# Substitutions in an antibody Fv modeled against Elongin-B

Target, Elongin-B: MDVFLMIRRKKLTIFTDAKDTTTVLELKKMIEGILKVAPPSQMLFNKDSQLMDDDKTLAEYGLTSATAKAQCPAPIGLALRKENGEFEALELTPYSSPPDLPDVMKSQETNGQEQMDQH

Starting Fv, numbered sequentially along each chain: VH: QVQLVQSGAEVKKPGASVKVSCKASGYTSEITIDHWVRQAPGQGLEWMGRITPIIDTIKYAPRLQDRVTMTRDTSTSTVYMELSSLRSEDTAVYYCARLQLKPRDSGPSRFYWGQGTTVTVSS VL: DVVMTQSPLSLPVTLGQPASISCKSSQSLDFIYGNARLNWFQQRPGQSPRRLIYKASNRASGVPDRFSGSGSGTDFTLKISRVEAEDVGVYYCMQDITDPDTFGQGTRLEIK

This is the structural model for those sequences.
Amino acid sequence: MDVFLMIRRKKLTIFTDAKDTTTVLELKKMIEGILKVAPPSQMLFNKDSQLMDDDKTLAEYGLTSATAKAQCPAPIGLALRKENGEFEALELTPYSSPPDLPDVMKSQETNGQEQMDQH
Amino acid sequence: QVQLVQSGAEVKKPGASVKVSCKASGYTSEITIDHWVRQAPGQGLEWMGRITPIIDTIKYAPRLQDRVTMTRDTSTSTVYMELSSLRSEDTAVYYCARLQLKPRDSGPSRFYWGQGTTVTVSS
Amino acid sequence: DVVMTQSPLSLPVTLGQPASISCKSSQSLDFIYGNARLNWFQQRPGQSPRRLIYKASNRASGVPDRFSGSGSGTDFTLKISRVEAEDVGVYYCMQDITDPDTFGQGTRLEIK
């Protein structure tokens, strides 16, 4: 089942789709493809600020097609490892409205699932 | 589209430092990764490092990490590369290059190159 | 460091004929979802490089369809189906799976 995600760190927002069977490690690899930050230097958090384990699926964190929709993607927090080896605190930039969705997610159902590309 | 305009040619003596600028024209809301690559006369390309402004990270090529510093000025859309303790083998054309990625990977990424900055190190 | 080895280093080609350039990496460049982190760049005489191919086989915008890339794992190929005069230059493969990014030595394409 397709799930739609909004990965957020401070001012950074990445929109992506995945499967509910996608593992957290696979999601970190997608992020690595964009940011060139290796998975051991990433922490991901669900909407309840629970740390997500690499070997678990998105579905195990309640991310389903019903809760993570193209028009309303589920938020995932991202924290990165600092130069001193410790992780930064999870901090999201406040805003008065959600970031704009990509045109693909706004105007229609996914009309062919886009492959996650060099993530 | 985006153009990368670099500062002009430089002639330096051994032991000096050089700072090359790279200014991006045009606004983008896309994720950018700015690389520095150099090319000695008649030689191939050597990656020097990258800066990823949105996550405030910098990675240097290990061969150069003791001598290279990369910085950015967000207000002017400019990235800088400074190479210290110059040697004759640092004589090269220095390129900035930008990988520009959409916030969703829904289209081809774009890879732009600056015009190059010739740095000559001679006594 | 990942070592990128190109062959041949010099490639004289008759105008209108095909050309093929090999690039081998010292470790696999395969990445998630079947993508390989392998790029091809062209540098015409006196010019900055430009990207021809990304993810081993995707043509960059504005690149003519006579250019194609293929390969996976450690073995990659750039092909030009019919060489034109403007194709003279040096071609580089580059990996971006592991820091530092590394280039092949370059292949100099000339019209003979």

All structures were computed, and the binding outcomes are predictions drawn from them rather than measurements.

## Step 1. VH K102H

VH K102, in CDR-H3, had no stable contact with the target. Versus the starting sequence, the K102H variant was predicted to be the stronger binder, and it became the parent sequence. The histidine packed against target M105 and E109, and in the shifted pose VH D105 gained packing and a hydrogen bond with target T16. The benefit may therefore have been partly indirect.

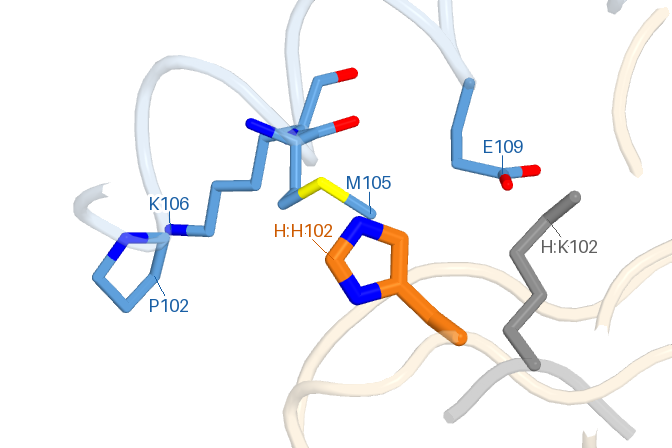
VH K102H, with the old side chain in gray, the new one in orange, and target P102, M105, K106 and E109 in blue. The close-ups each come from a single predicted structure, whose polar contacts are dashed; the text goes by what most predictions agree on, which may be fewer bonds.

## Step 2. VH I33V/I55Q

VH I33 in CDR-H1 grazed target I34, while VH I55 in CDR-H2 rested on target L35 and L80. The variant was modeled as a far worse binder than the parent sequence, which was retained. It could not be placed reliably on the target. A polar amide facing two leucines is a plausible cause, although the substitutions were not tested separately.

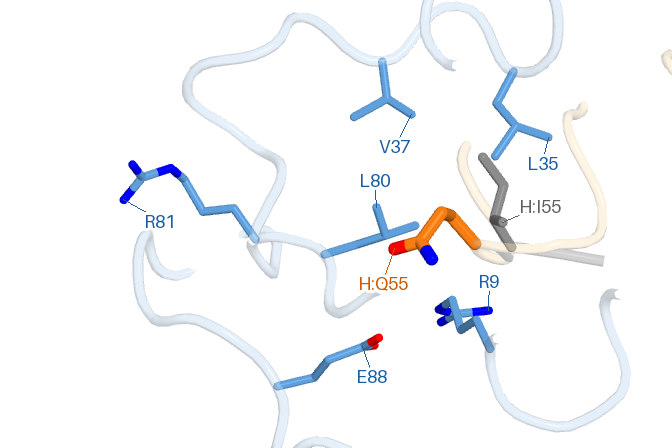
VH I55Q overlaid on the parent pose, with target R9, L35, V37 and L80.

## Step 3. VH L101I/D105V

In CDR-H3, VH L101 lay against target I34. VH D105 hydrogen-bonded to target T16 and the F15 backbone, contacted M30 and I34, and sat near the similarly charged D17. The variant performed better than the parent sequence in the prediction, and both substitutions were carried forward. The pose shifted, but VH I101 still met target I34, and VH V105 kept the backbone bond while packing on target T16 and M30. Removing an acid near target D17 may have helped, though its effect was not isolated.

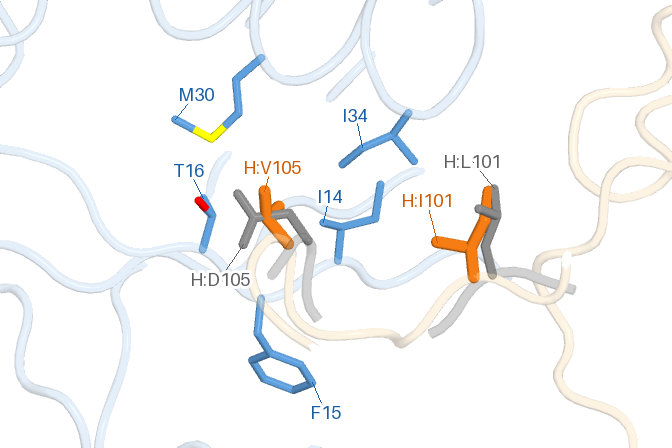
VH L101I/D105V with target I14, F15, T16, M30 and I34.

## Step 4. VH R50V/VL A60L

VH R50 in CDR-H2 packed against target K36 despite their shared positive charge, and VL A60 in CDR-L2 made no persistent contact. Versus the parent sequence, the variant was predicted to be much the weaker binder and was dropped. VH V50 did not reach target K36, and VH R104 lost target M105 as the pose moved. VL L60 and VL R51 both gained packing on target E114, which apparently could not offset these losses.

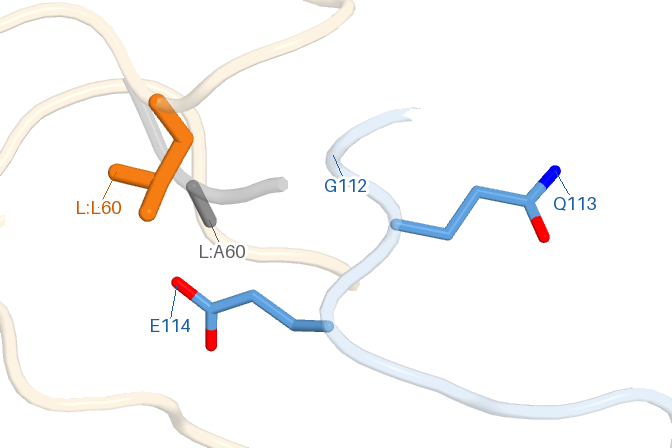
VL A60L with target G112, Q113 and E114.

## Step 5. VH T52I/VL N58G

Neither VH T52 in CDR-H2 nor VL N58 in CDR-L2 consistently touched the target. The variant was modeled as a better binder than the parent sequence and replaced it. VH I52 packed against target K36, whereas VL G58 made no contact. The pose shifted and VL D99 lost its salt bridge to that lysine. Nonpolar packing along the lysine side chain may have outweighed this loss, but the glycine could also have contributed.

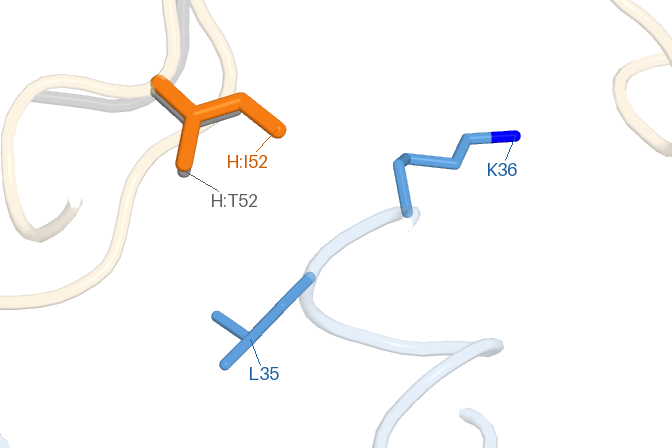
VH T52I with target L35 and K36.

## Step 6. VH S106K

VH S106 in CDR-H3 had no regular partner on the target. In the prediction, the S106K variant performed on par with the parent sequence and was not adopted. The lysine formed a salt bridge with target D17 in an altered pose. The cost of desolvating both charges may have canceled their attraction.

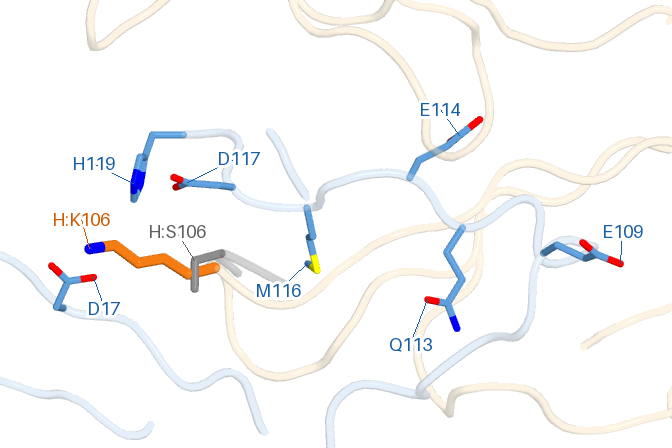
VH S106K with target D17, E109, E114 and D117.

## Step 7. VL I32R/Y54F

VL I32 in CDR-L1 rested on target K29 and M30, while framework residue VL Y54 lacked a stable contact. The variant was predicted to be as good a binder as the parent sequence, which stayed in place. Despite a change in pose, VL R32 packed on the same two residues, and VL F54 remained unengaged. The aliphatic part of arginine probably stood in for isoleucine.

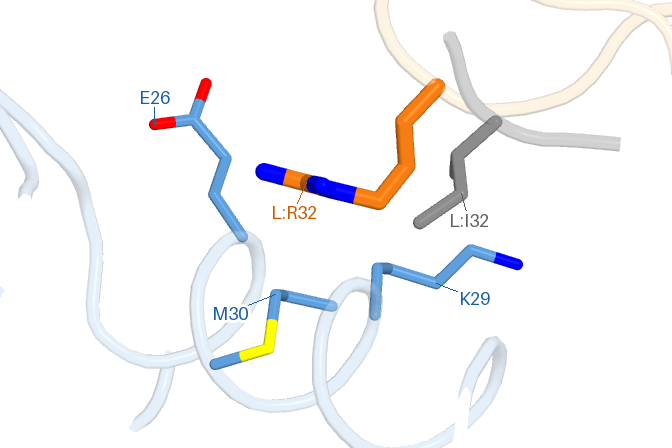
VL I32R with target E26, K29 and M30.

## Step 8. VH S109E

VH S109 in CDR-H3 made no lasting contact with the target. The S109E variant was modeled as a binder comparable to the parent sequence and was set aside. The glutamate also found no partner, which may explain the neutral result, although VH R104 lost its packing on target F15 as the pose moved.

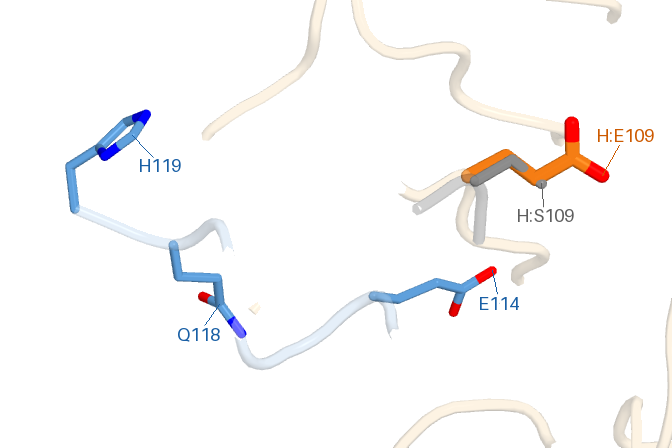
VH S109E with target E114, Q118 and H119.

## Step 9. VH I55D/VL D96Q

VH I55 packed against target R9, L35 and L80, and VL D96 in CDR-L3 shared a backbone hydrogen bond with target K36. The variant was predicted to perform far worse than the parent sequence and was discarded. No dependable binding pose emerged. As in step 2, a polar replacement for VH I55 accompanied a large loss, suggesting that this patch needs a hydrophobic partner, though each variant carried a second substitution.

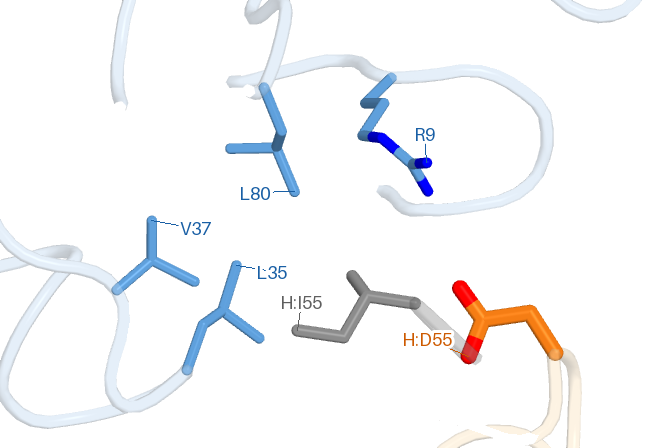
VH I55D overlaid on the parent pose, with target R9, L35, V37 and L80.

## Step 10. VH S109T/VL Y33V

VH S109 had no stable contact, and VL Y33 in CDR-L1 only brushed target T22 and E26. Versus the parent sequence, the variant was expected to bind about equally well and was not kept. In the new pose, VH T109 lightly touched target E114, Q115 and D117, VL V33 made no contact, and VL I32 lost target M30. Both substituted positions appeared peripheral.

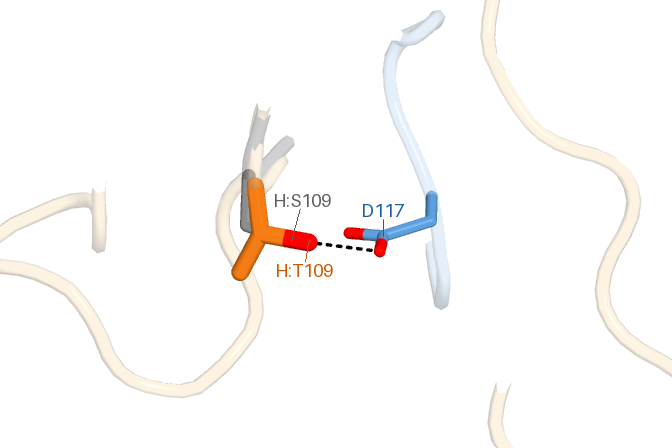
VH S109T with target D117, the parent Fv overlaid on the variant pose.

## Step 11. VH P103L

VH P103 in CDR-H3 formed a backbone-to-backbone hydrogen bond with target F15. In the model, the P103L variant was as good a binder as the parent sequence, which was retained. Leucine preserved the bond through a shift in pose. The exchange was probably tolerated because the interaction uses only main-chain atoms.

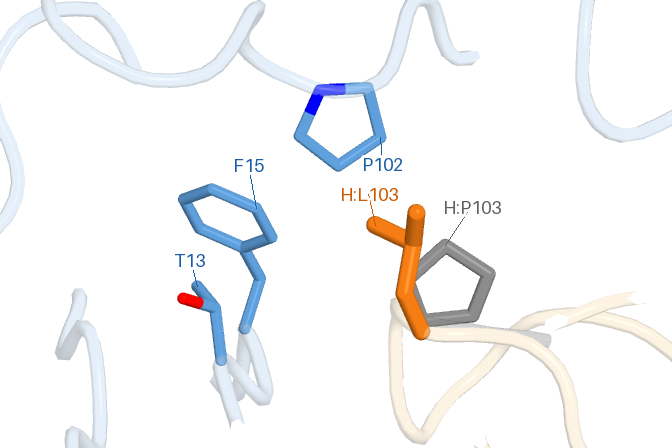
VH P103L with target T13, F15 and P102.

## Step 12. VH R104K/VL D96R

VH R104 in CDR-H3 lay against target F15 and M105, while VL D96 had its backbone hydrogen bond with target K36. The variant performed worse than the parent sequence in the prediction and was rejected. Both new residues kept those contacts, but the pose changed. VH R50 lost target K36 and VL I32 lost target K29, while new packing arose on target E26, M30 and L35. Charge reversal near target K36 may have been unfavorable, although R104K cannot be excluded as a cause.

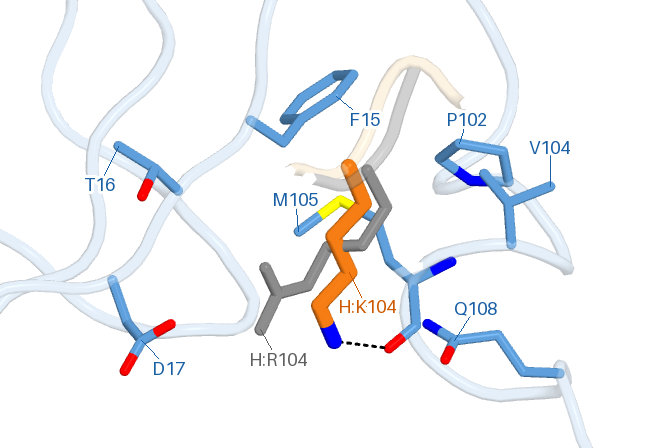
VH R104K with target F15, T16, D17 and M105.

## Step 13. VL Y33E/Y54S

VL Y33 made glancing contact with target T22 and E26, and VL Y54 had no steady partner. Versus the parent sequence, the variant was predicted to be an equally good binder and was not carried forward. The pose moved, and neither new residue engaged the target. Together with steps 7 and 10, this suggested that neither tyrosine was essential.

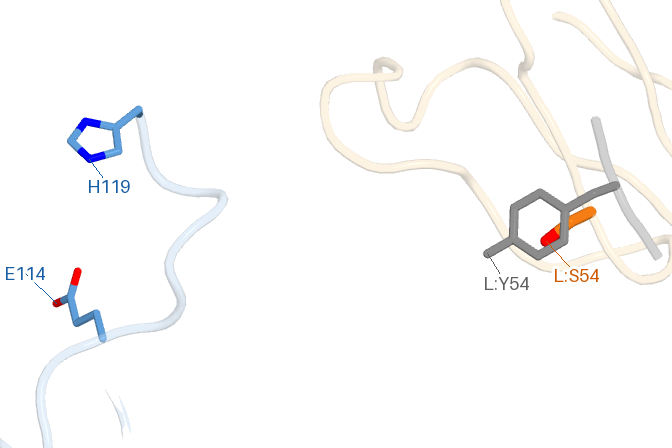
VL Y54S with target E114 and H119.

## Step 14. VL N35R/R37G

In CDR-L1, VL N35 grazed target Q115. VL R37 packed on target G33 and hydrogen-bonded to its backbone, close to the positive charge of target K36. The variant was modeled as a worse binder than the parent sequence and was dropped. Neither new residue held a contact. In the shifted pose, VL F31 and VL I32 lost target K29 and M30, respectively, although VL Y33 and VL Y54 gained target E26 and D117. Losing the hold on target G33 is the likeliest explanation.

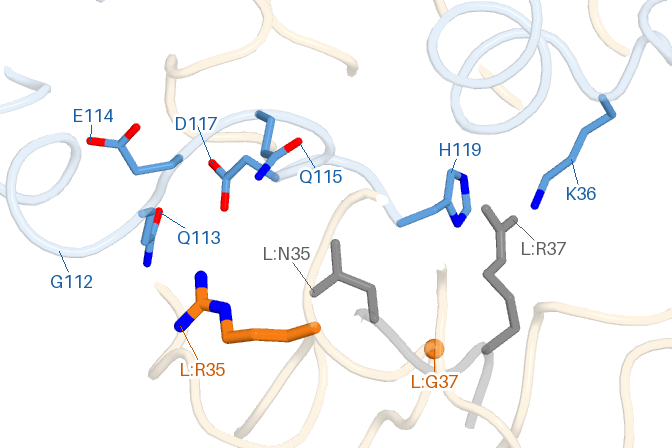
VL N35R/R37G with target K36, E114, Q115 and D117.

## Step 15. VH I101T

VH I101 packed against target I34. The I101T variant was predicted to perform on par with the parent sequence, so isoleucine stayed. The smaller, more polar threonine only skimmed target I34 and H119, while a change in pose brought VL Y54 onto target D117. Either this compensated, or close packing at VH position 101 mattered little.

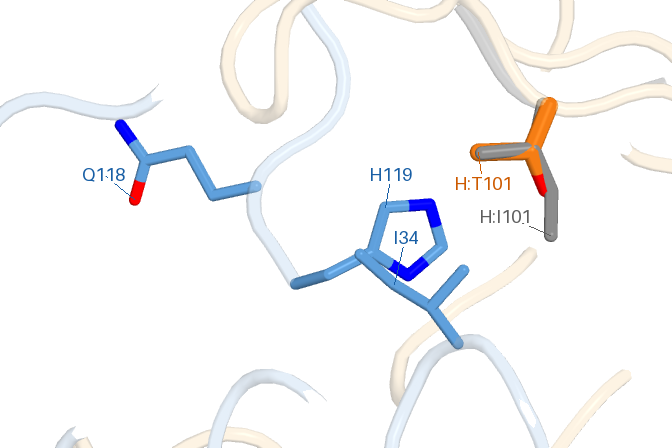
VH I101T with target I34, Q118 and H119.

## Step 16. VL N35Q

VL N35 had only marginal contact with target Q115. Versus the parent sequence, the N35Q variant was expected to bind about as well and was not adopted. The glutamine brushed target M116, and the adjusted pose set VL Y54 against target D117 and VL K55 against target Q118. These contacts with the target's C-terminal tail apparently added little, perhaps because it is flexible.

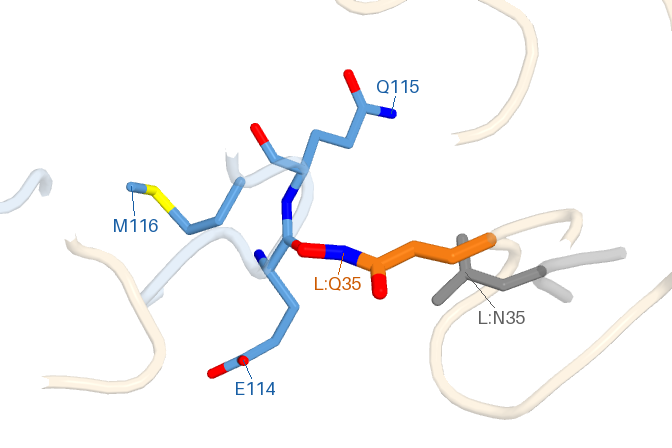
VL N35Q with target E114, Q115 and M116.

## Final design and predicted preferences

The best design was the parent sequence established in step 5, carrying VH T52I/L101I/K102H/D105V and VL N58G. It was predicted to bind far better than the starting Fv, and its interface was modeled with confidence.

Final Fv: VH: QVQLVQSGAEVKKPGASVKVSCKASGYTSEITIDHWVRQAPGQGLEWMGRIIPIIDTIKYAPRLQDRVTMTRDTSTSTVYMELSSLRSEDTAVYYCARLQIHPRVSGPSRFYWGQGTTVTVSS VL: DVVMTQSPLSLPVTLGQPASISCKSSQSLDFIYGNARLNWFQQRPGQSPRRLIYKASGRASGVPDRFSGSGSGTDFTLKISRVEAEDVGVYYCMQDITDPDTFGQGTRLEIK

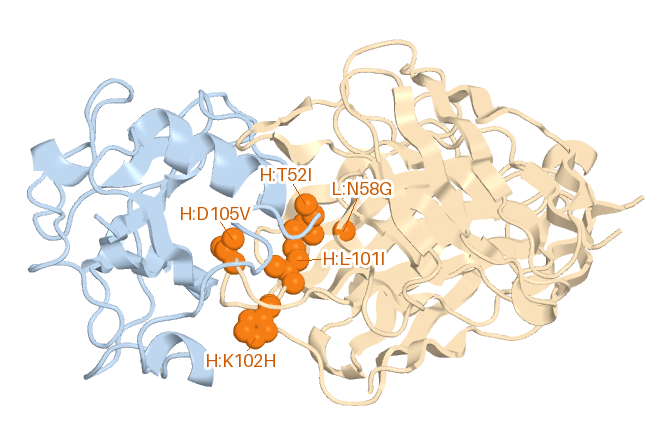
The final complex, with the target in pale blue, the Fv in pale orange and the side chains that differ from the start as orange spheres.

The predictions favored hydrophobic side chains across the VH interface: VH I55 against target R9, L35 and L80, VH I31 and I54 against target L12, and VH I52 alongside target K36. In CDR-H3, they favored backbone hydrogen bonds from VH positions 103 and 105 to target F15, with nonpolar VH V105 over target T16 and M30, and the long VH R104 across target F15 and M105. Histidine was preferred to lysine at VH position 102, where it packed on target P102 in the final model.

Along the target stretch from K29 to K36, the favored arrangement had bulky side chains at VL positions 31 and 32, VL R37 bonded to the target G33 backbone, and VH R50 and VL D96 beside target K36. Extra contacts with the target's tail, or a salt bridge to target D17, brought no evident predicted gain. With the caveat that each was tested alongside another substitution, the predictions argued against a polar or charged residue at VH position 55, shortening VH R50 or VL R37, and a positive charge at VL position 96.